Designing a minibinder against profilin

A tyrosine sits on a helix of profilin from Percomorphaceae fish, close to a lysine and an isoleucine. This patch, the helix near the start of the chain and the loop that follows it form the site for a 77-residue minibinder. All structures and outcomes here are computed by a model, and none is measured.

Target sequence: MSWQGYIDNLKTADQSGTCPVAEAAICGITSGQESVWASSPGIQVTVDEIKKLGASDRSSFAQNGVHIGGVRCRLIRDQMDFDGVFALDLKTSADAEGNTFSICVGKAKTAIVIAKGTKDASGGQVSSKVFKIVEYLRKAGY

Starting binder: MSELERRKEAALRRARELVESGNPVVKEAQPLLELWEDMMLDVFENSNSEKAKRLALKQFEKYLDALEERVREAERQ

Predicted starting complex, target first:
Amino acid sequence: MSWQGYIDNLKTADQSGTCPVAEAAICGITSGQESVWASSPGIQVTVDEIKKLGASDRSSFAQNGVHIGGVRCRLIRDQMDFDGVFALDLKTSADAEGNTFSICVGKAKTAIVIAKGTKDASGGQVSSKVFKIVEYLRKAGY
Amino acid sequence: MSELERRKEAALRRARELVESGNPVVKEAQPLLELWEDMMLDVFENSNSEKAKRLALKQFEKYLDALEERVREAERQ
Repeated sequence: MSWQGYIDNLKTADQSGTCPVAEAAICGITSGQESVWASSPGIQVTVDEIKKLGASDRSSFAQNGVHIGGVRCRLIRDQMDFDGVFALDLKTSADAEGNTFSICVGKAKTAIVIAKGTKDASGGQVSSKVFKIVEYLRKAGY
Repeated sequence: MSELERRKEAALRRARELVESGNPVVKEAQPLLELWEDMMLDVFENSNSEKAKRLALKQFEKYLDALEERVREAERQ
């Protein structure tokens, strides 16, 4: 399986003609084998972050935030266990330039898909990309 | 049929021929191929922008070019 192919797909244009995803990663979440399978250069997801994102108990995210690629994010909505959605919506802390970014984390059976939007992308534009990838990964048995 | 629509139909035919070939490389890649195709078609169905459609189609064609090359390499071995 070419996991980079899924990263490339995430970064393509949507129906607006713009590319809403700036950085992405696909990570395995099988207990004891958590790892980054593919990633774009601008995001560096750690194994500890993968373990927390793949865990069934995410109750601390609303209170403590969650880190993605070392960046603290606040929880917008957790529907990771909601059939037909399977996604976590986050917003990053502001960077040095004051920008915040939407992040969506989609959960398949054995993998997660992480997408970070461009500064101009809405949360919905980013999550729509992630939903499609998760759908196809689950059909493929992941 | 417009030039753009003819290119879209040609790309869809390329994808069908790859799937129908039965090549193991294509069989392994089939979920990603279907995803690329679905994403391209969504743009054609839901966008009013010819520029967006041309971009989506070009990206799909680029994926098809790469997959066809992998098939040719496998068949030489």

The binder's second helix lies across target Y136, K132 and N9, while its third helix meets target T12 and A13. Every change is made in the binder, and each candidate is compared with the parent sequence, the best design so far.

Would you expect D to Y at position 38, with V to Y at position 43, to destabilise the complex? Prediction: yes, greatly. On helix 2, Y38 hydrogen bonds to target K132 but gives up the aspartate's salt bridge. Y43 gains hydrogen bonds to the target backbone from A13 to Q15, while binder L35 and M39 lose packing. Lost charge pairing or added bulk could be responsible.

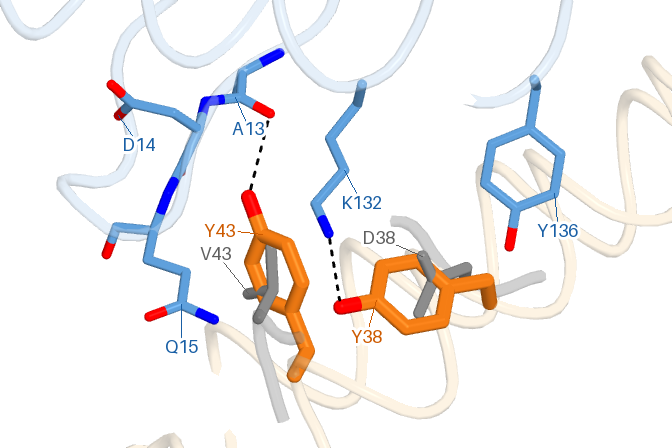
Changes D38Y and V43Y near target A13, D14, Q15, K132 and Y136, with old side chains gray, new ones orange and target residues blue. Throughout, dashed lines are the polar contacts of just the one model drawn; the description keeps to bonds found in a majority of the models.

Is binding preserved, improved or reduced by D to S at position 38 with L to F at position 55? Prediction: sharply reduced. S38 hydrogen bonds to target K132, without the salt bridge or the bond to target Y136. F55, on helix 3, meets target A13 as leucine did. Both candidates lacking D38 fare badly, suggesting that its charge matters, though neither isolates it.

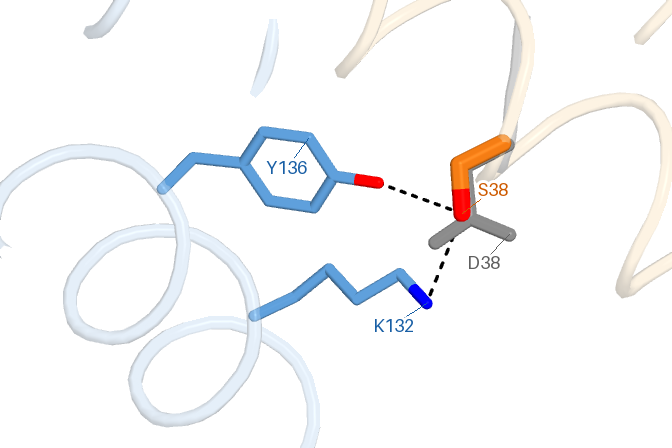
Change D38S beside target K132 and Y136.

Does V to I at position 43 help or hurt? Prediction: it helps. Valine rests against target Q15, and isoleucine's extra carbon also reaches D14, plausibly fitting the loop more closely. Although binder E34 eases away from target Y136, I43 enters the parent sequence.

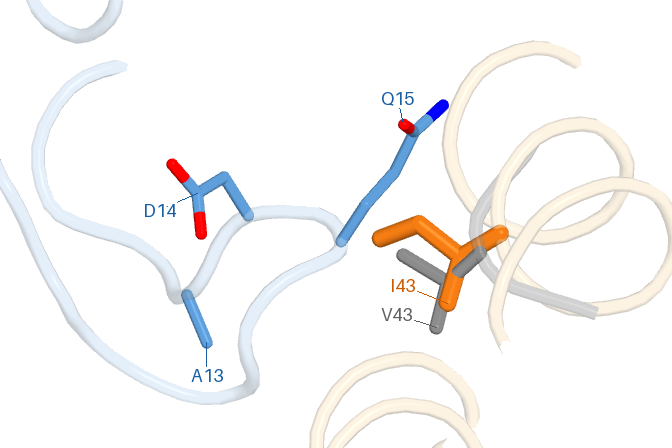
Change V43I beside target A13, D14 and Q15.

Does E to L at position 34, with M to L at position 39, leave binding unchanged? Prediction: yes, roughly. L34 settles against target Y136, which glutamate only grazed. L39 loses methionine's packing against target N9, K129 and K132. The effects may cancel, and neither change is kept.

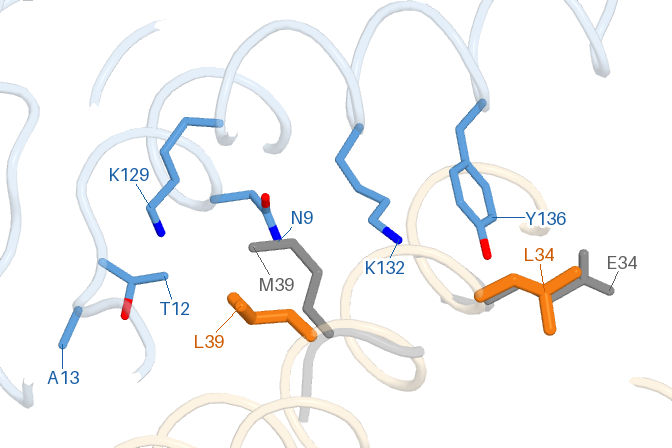
Changes E34L and M39L near target N9, K129, K132 and Y136.

Does I to L at position 43 make the binder stick better? Prediction: no, much worse. Both isomers touch target D14 and Q15, so the contacts do not explain the drop. Branching next to the backbone, as in isoleucine and valine, may suit this spot.

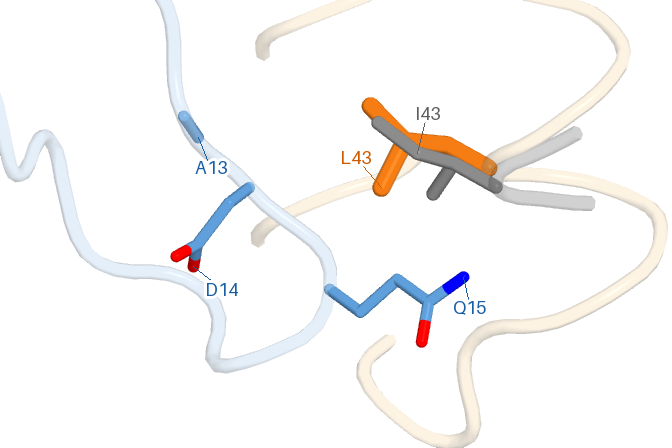
Change I43L beside target A13, D14 and Q15.

Would you expect A to T at position 52 to destabilise the complex? Prediction: no, it is likely stabilised. On helix 3, alanine only skims the target loop, whereas threonine packs against its Q15 and G17, perhaps filling a gap. Binder Q59 gains a hydrogen bond to the backbone of target A13, though binder S47 releases target Q15. T52 is carried forward.

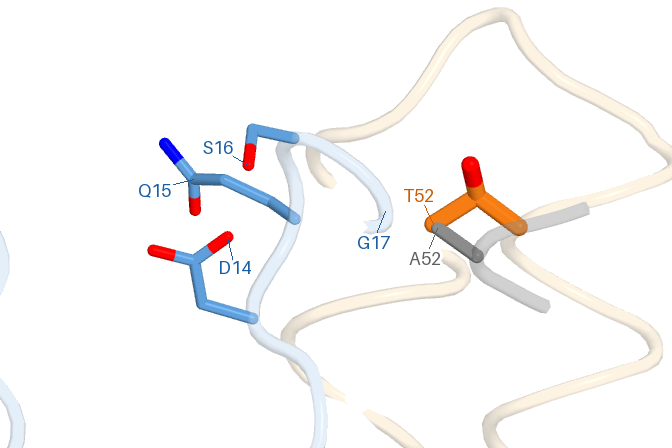
Change A52T beside target D14, Q15, S16 and G17.

Is binding preserved, improved or reduced by L to V at position 32 with M to N at position 39? Prediction: improved. V32 keeps leucine's contacts with target G5 and Y6. N39 trades methionine's packing for a hydrogen bond to target N9, a natural pairing of amides. Binder W36 gains a bond to the backbone of target G5, while binder I43 leaves target Q15. Both changes are kept, and the credit cannot be divided.

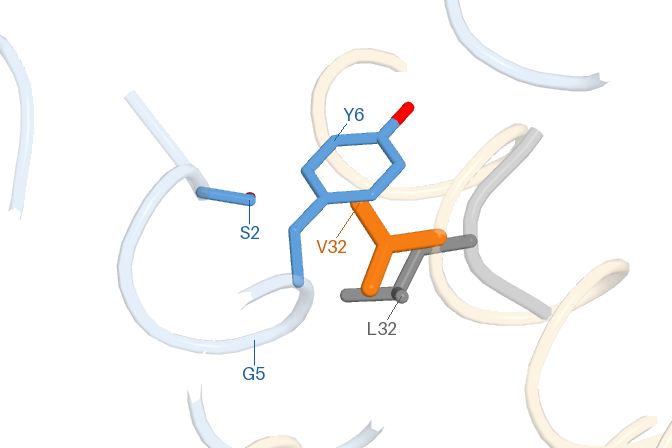
Change L32V beside target S2, G5 and Y6.

Does I to V at position 43 help or hurt? Prediction: neither. Both residues touch target D14, and binder S47 regains its hold on target Q15. The extra carbon seems to matter less in this parent sequence, which retains I43.

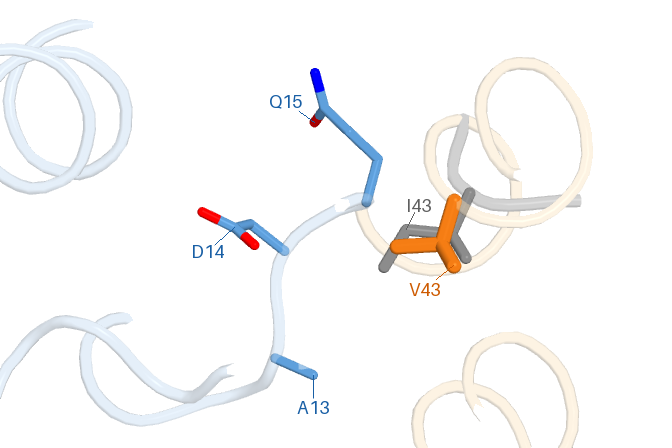
Change I43V beside target A13, D14 and Q15.

Does E to V at position 28, with N to L at position 39, leave binding unchanged? Prediction: no, it falls steeply. These helix 2 changes remove hydrogen bonds to the backbone of target M1 and to target N9, leaving only glancing contacts. Binder Q59 also loses its bond to target A13. Leucine at 39 was tolerated earlier, so the combination or the altered surroundings may be responsible.

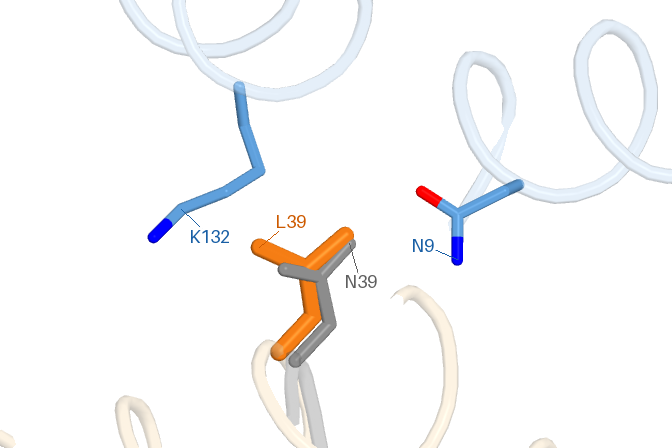
Change N39L beside target N9 and K132.

Does P to Y at position 31 make the binder stick better? Prediction: no, binding stays about level. The ring keeps proline's contact with target A140 and adds K139, while binder E34 meets target Y136. More packing at this edge apparently adds little, and P31 stays.

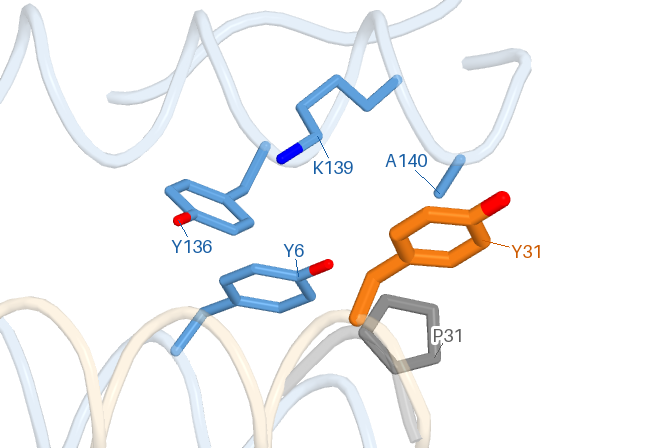
Change P31Y near target Y136, K139 and A140.

Would you expect W to T at position 36 to destabilise the complex? Prediction: yes. Tryptophan covers target D8, N9 and T12 and hydrogen bonds to the backbone of G5. Threonine offers only a bond to target N9, and binder D38 loses its bond to target Y136. The small side chain probably leaves too much helix uncovered.

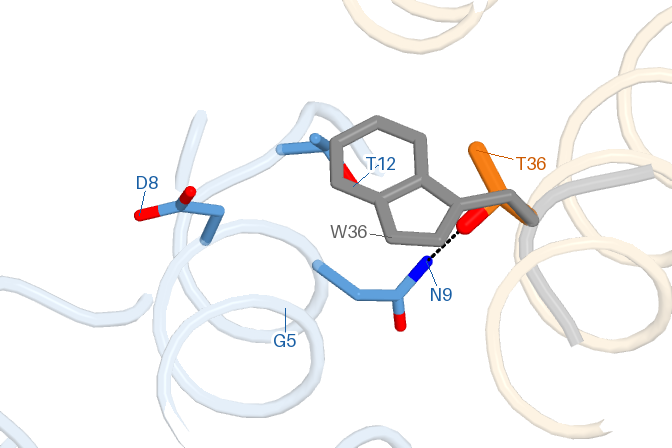
Change W36T beside target G5, D8, N9 and T12.

Is binding preserved, improved or reduced by R to S at position 70? Prediction: preserved. Arginine on helix 3 hydrogen bonds to target S2, while serine makes no lasting contact. This peripheral bond seems dispensable, but with nothing gained, R70 remains.

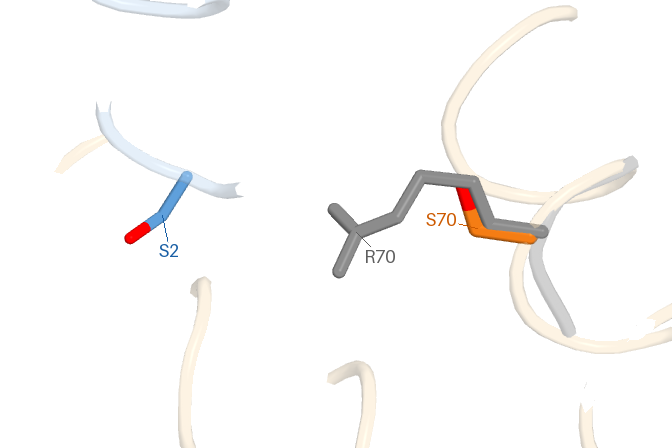
Change R70S near target S2.

Does L to I at position 35, with Q to Y at position 59, help or hurt? Prediction: it hurts badly. At the centre of the interface, I35 keeps target Y6, N9, I133 and Y136 but loses K132. Y59 still meets target T12 but lacks glutamine's bond to the backbone of target A13. Either change could be the cause.

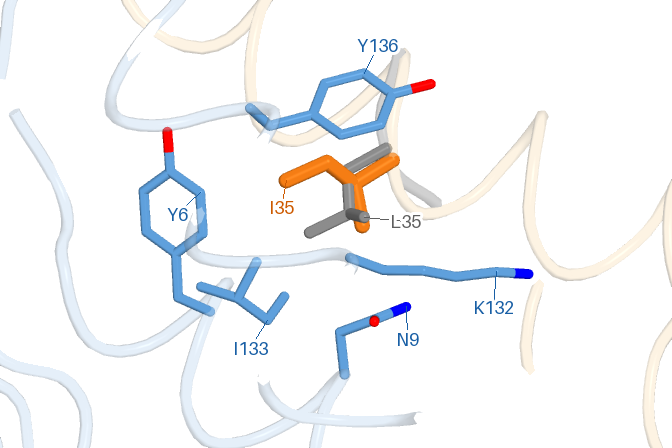
Change L35I among target Y6, N9, K132, I133 and Y136.

Does L to P at position 35 leave binding unchanged? Prediction: yes, roughly, although proline usually strains a helix. It keeps target Y6, I133 and Y136 while losing N9 and K132. Perhaps in compensation, the backbone of binder P31 bonds to target Y6, and binder E34 and D38 pack against target Y136. L35 stays, but its contact with target K132 appears inessential.

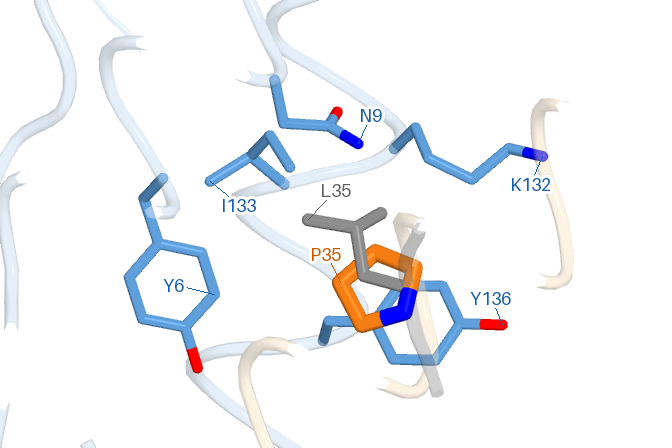
Change L35P among target Y6, N9, K132, I133 and Y136.

Does W to F at position 36, with T to A at position 52, make the binder stick better? Prediction: no, it does about as well. F36 still covers target D8, N9 and T12, without the bond to G5, and A52 loosens its contact with the loop. Binder N39 switches its bonding from target N9 to T12 and A13, and binder D42 loses its salt bridge to target K132. Gains may offset losses, and the parent sequence stands.

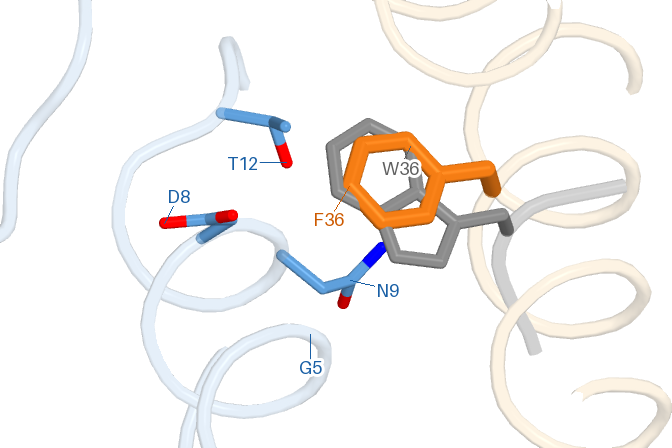
Change W36F beside target G5, D8, N9 and T12.

Would you expect A to P at position 29, with Y to V at position 63, to destabilise the complex? Prediction: yes, severely. The original residues hardly reach the target, and both replacements touch its M1. However, binder L55 and Q59 lose their hold on target A13. Proline in helix 2 or lost bulk in helix 3 may shift the helices.

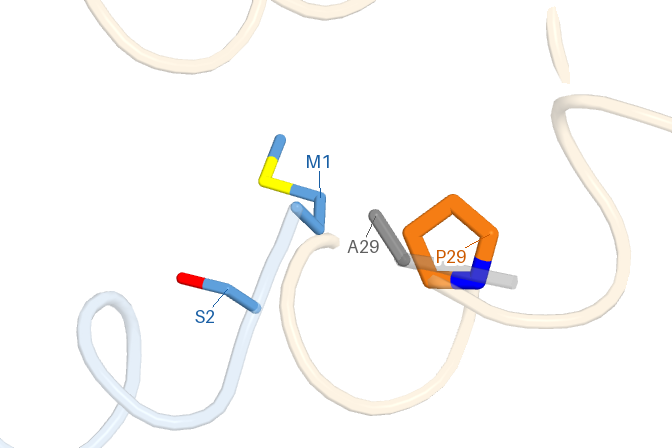
Change A29P near target M1 and S2.

Is binding preserved, improved or reduced by E to P at position 28 with W to Y at position 36? Prediction: preserved. P28 lets go of target M1. Y36 packs against target N9 and T12 and bonds to the backbone of N9. An aromatic ring seems sufficient here, and the bond to target M1 looks optional. Neither change is kept.

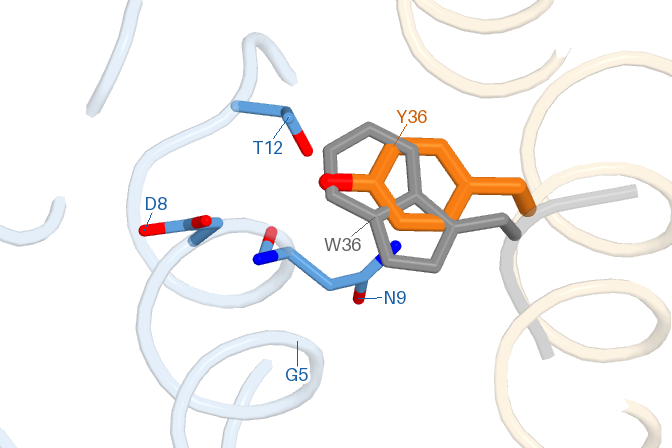
Change W36Y beside target G5, D8, N9 and T12.

The best design carries V32, N39, I43 and T52, and is predicted to bind far better than the starting binder.

Final binder: MSELERRKEAALRRARELVESGNPVVKEAQPVLELWEDNMLDIFENSNSEKTKRLALKQFEKYLDALEERVREAERQ

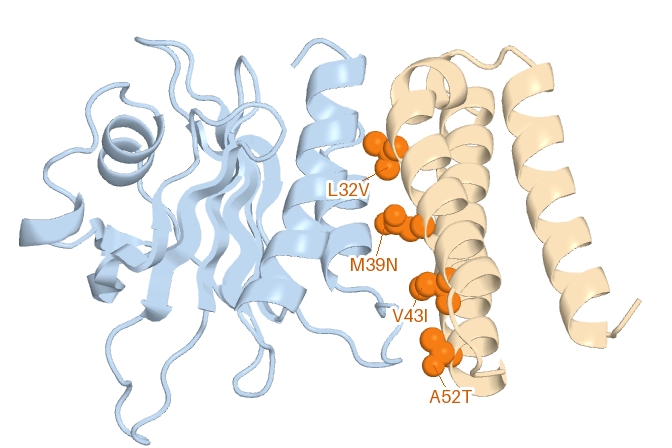
The whole final complex, with the target pale blue, the binder pale orange and side chains that differ from the start as orange spheres.

The predictions favor a nonpolar residue at binder position 35 against target Y6, I133 and Y136, and an aromatic ring at 36 over target N9 and T12. Along the target loop, they favor isoleucine or valine at 43 and threonine at 52, although alanine there holds level alongside F36. With support only from paired changes, they also favor aspartate at 38 facing target K132, valine at 32, asparagine at 39 facing target N9, and glutamine at 59 bonding to the backbone of target A13. Positions 31 and 70 appear tolerant. The predictions argue against leucine at 43, threonine at 36 and, less certainly, losing the charge at 38 or combining proline at 29 with valine at 63.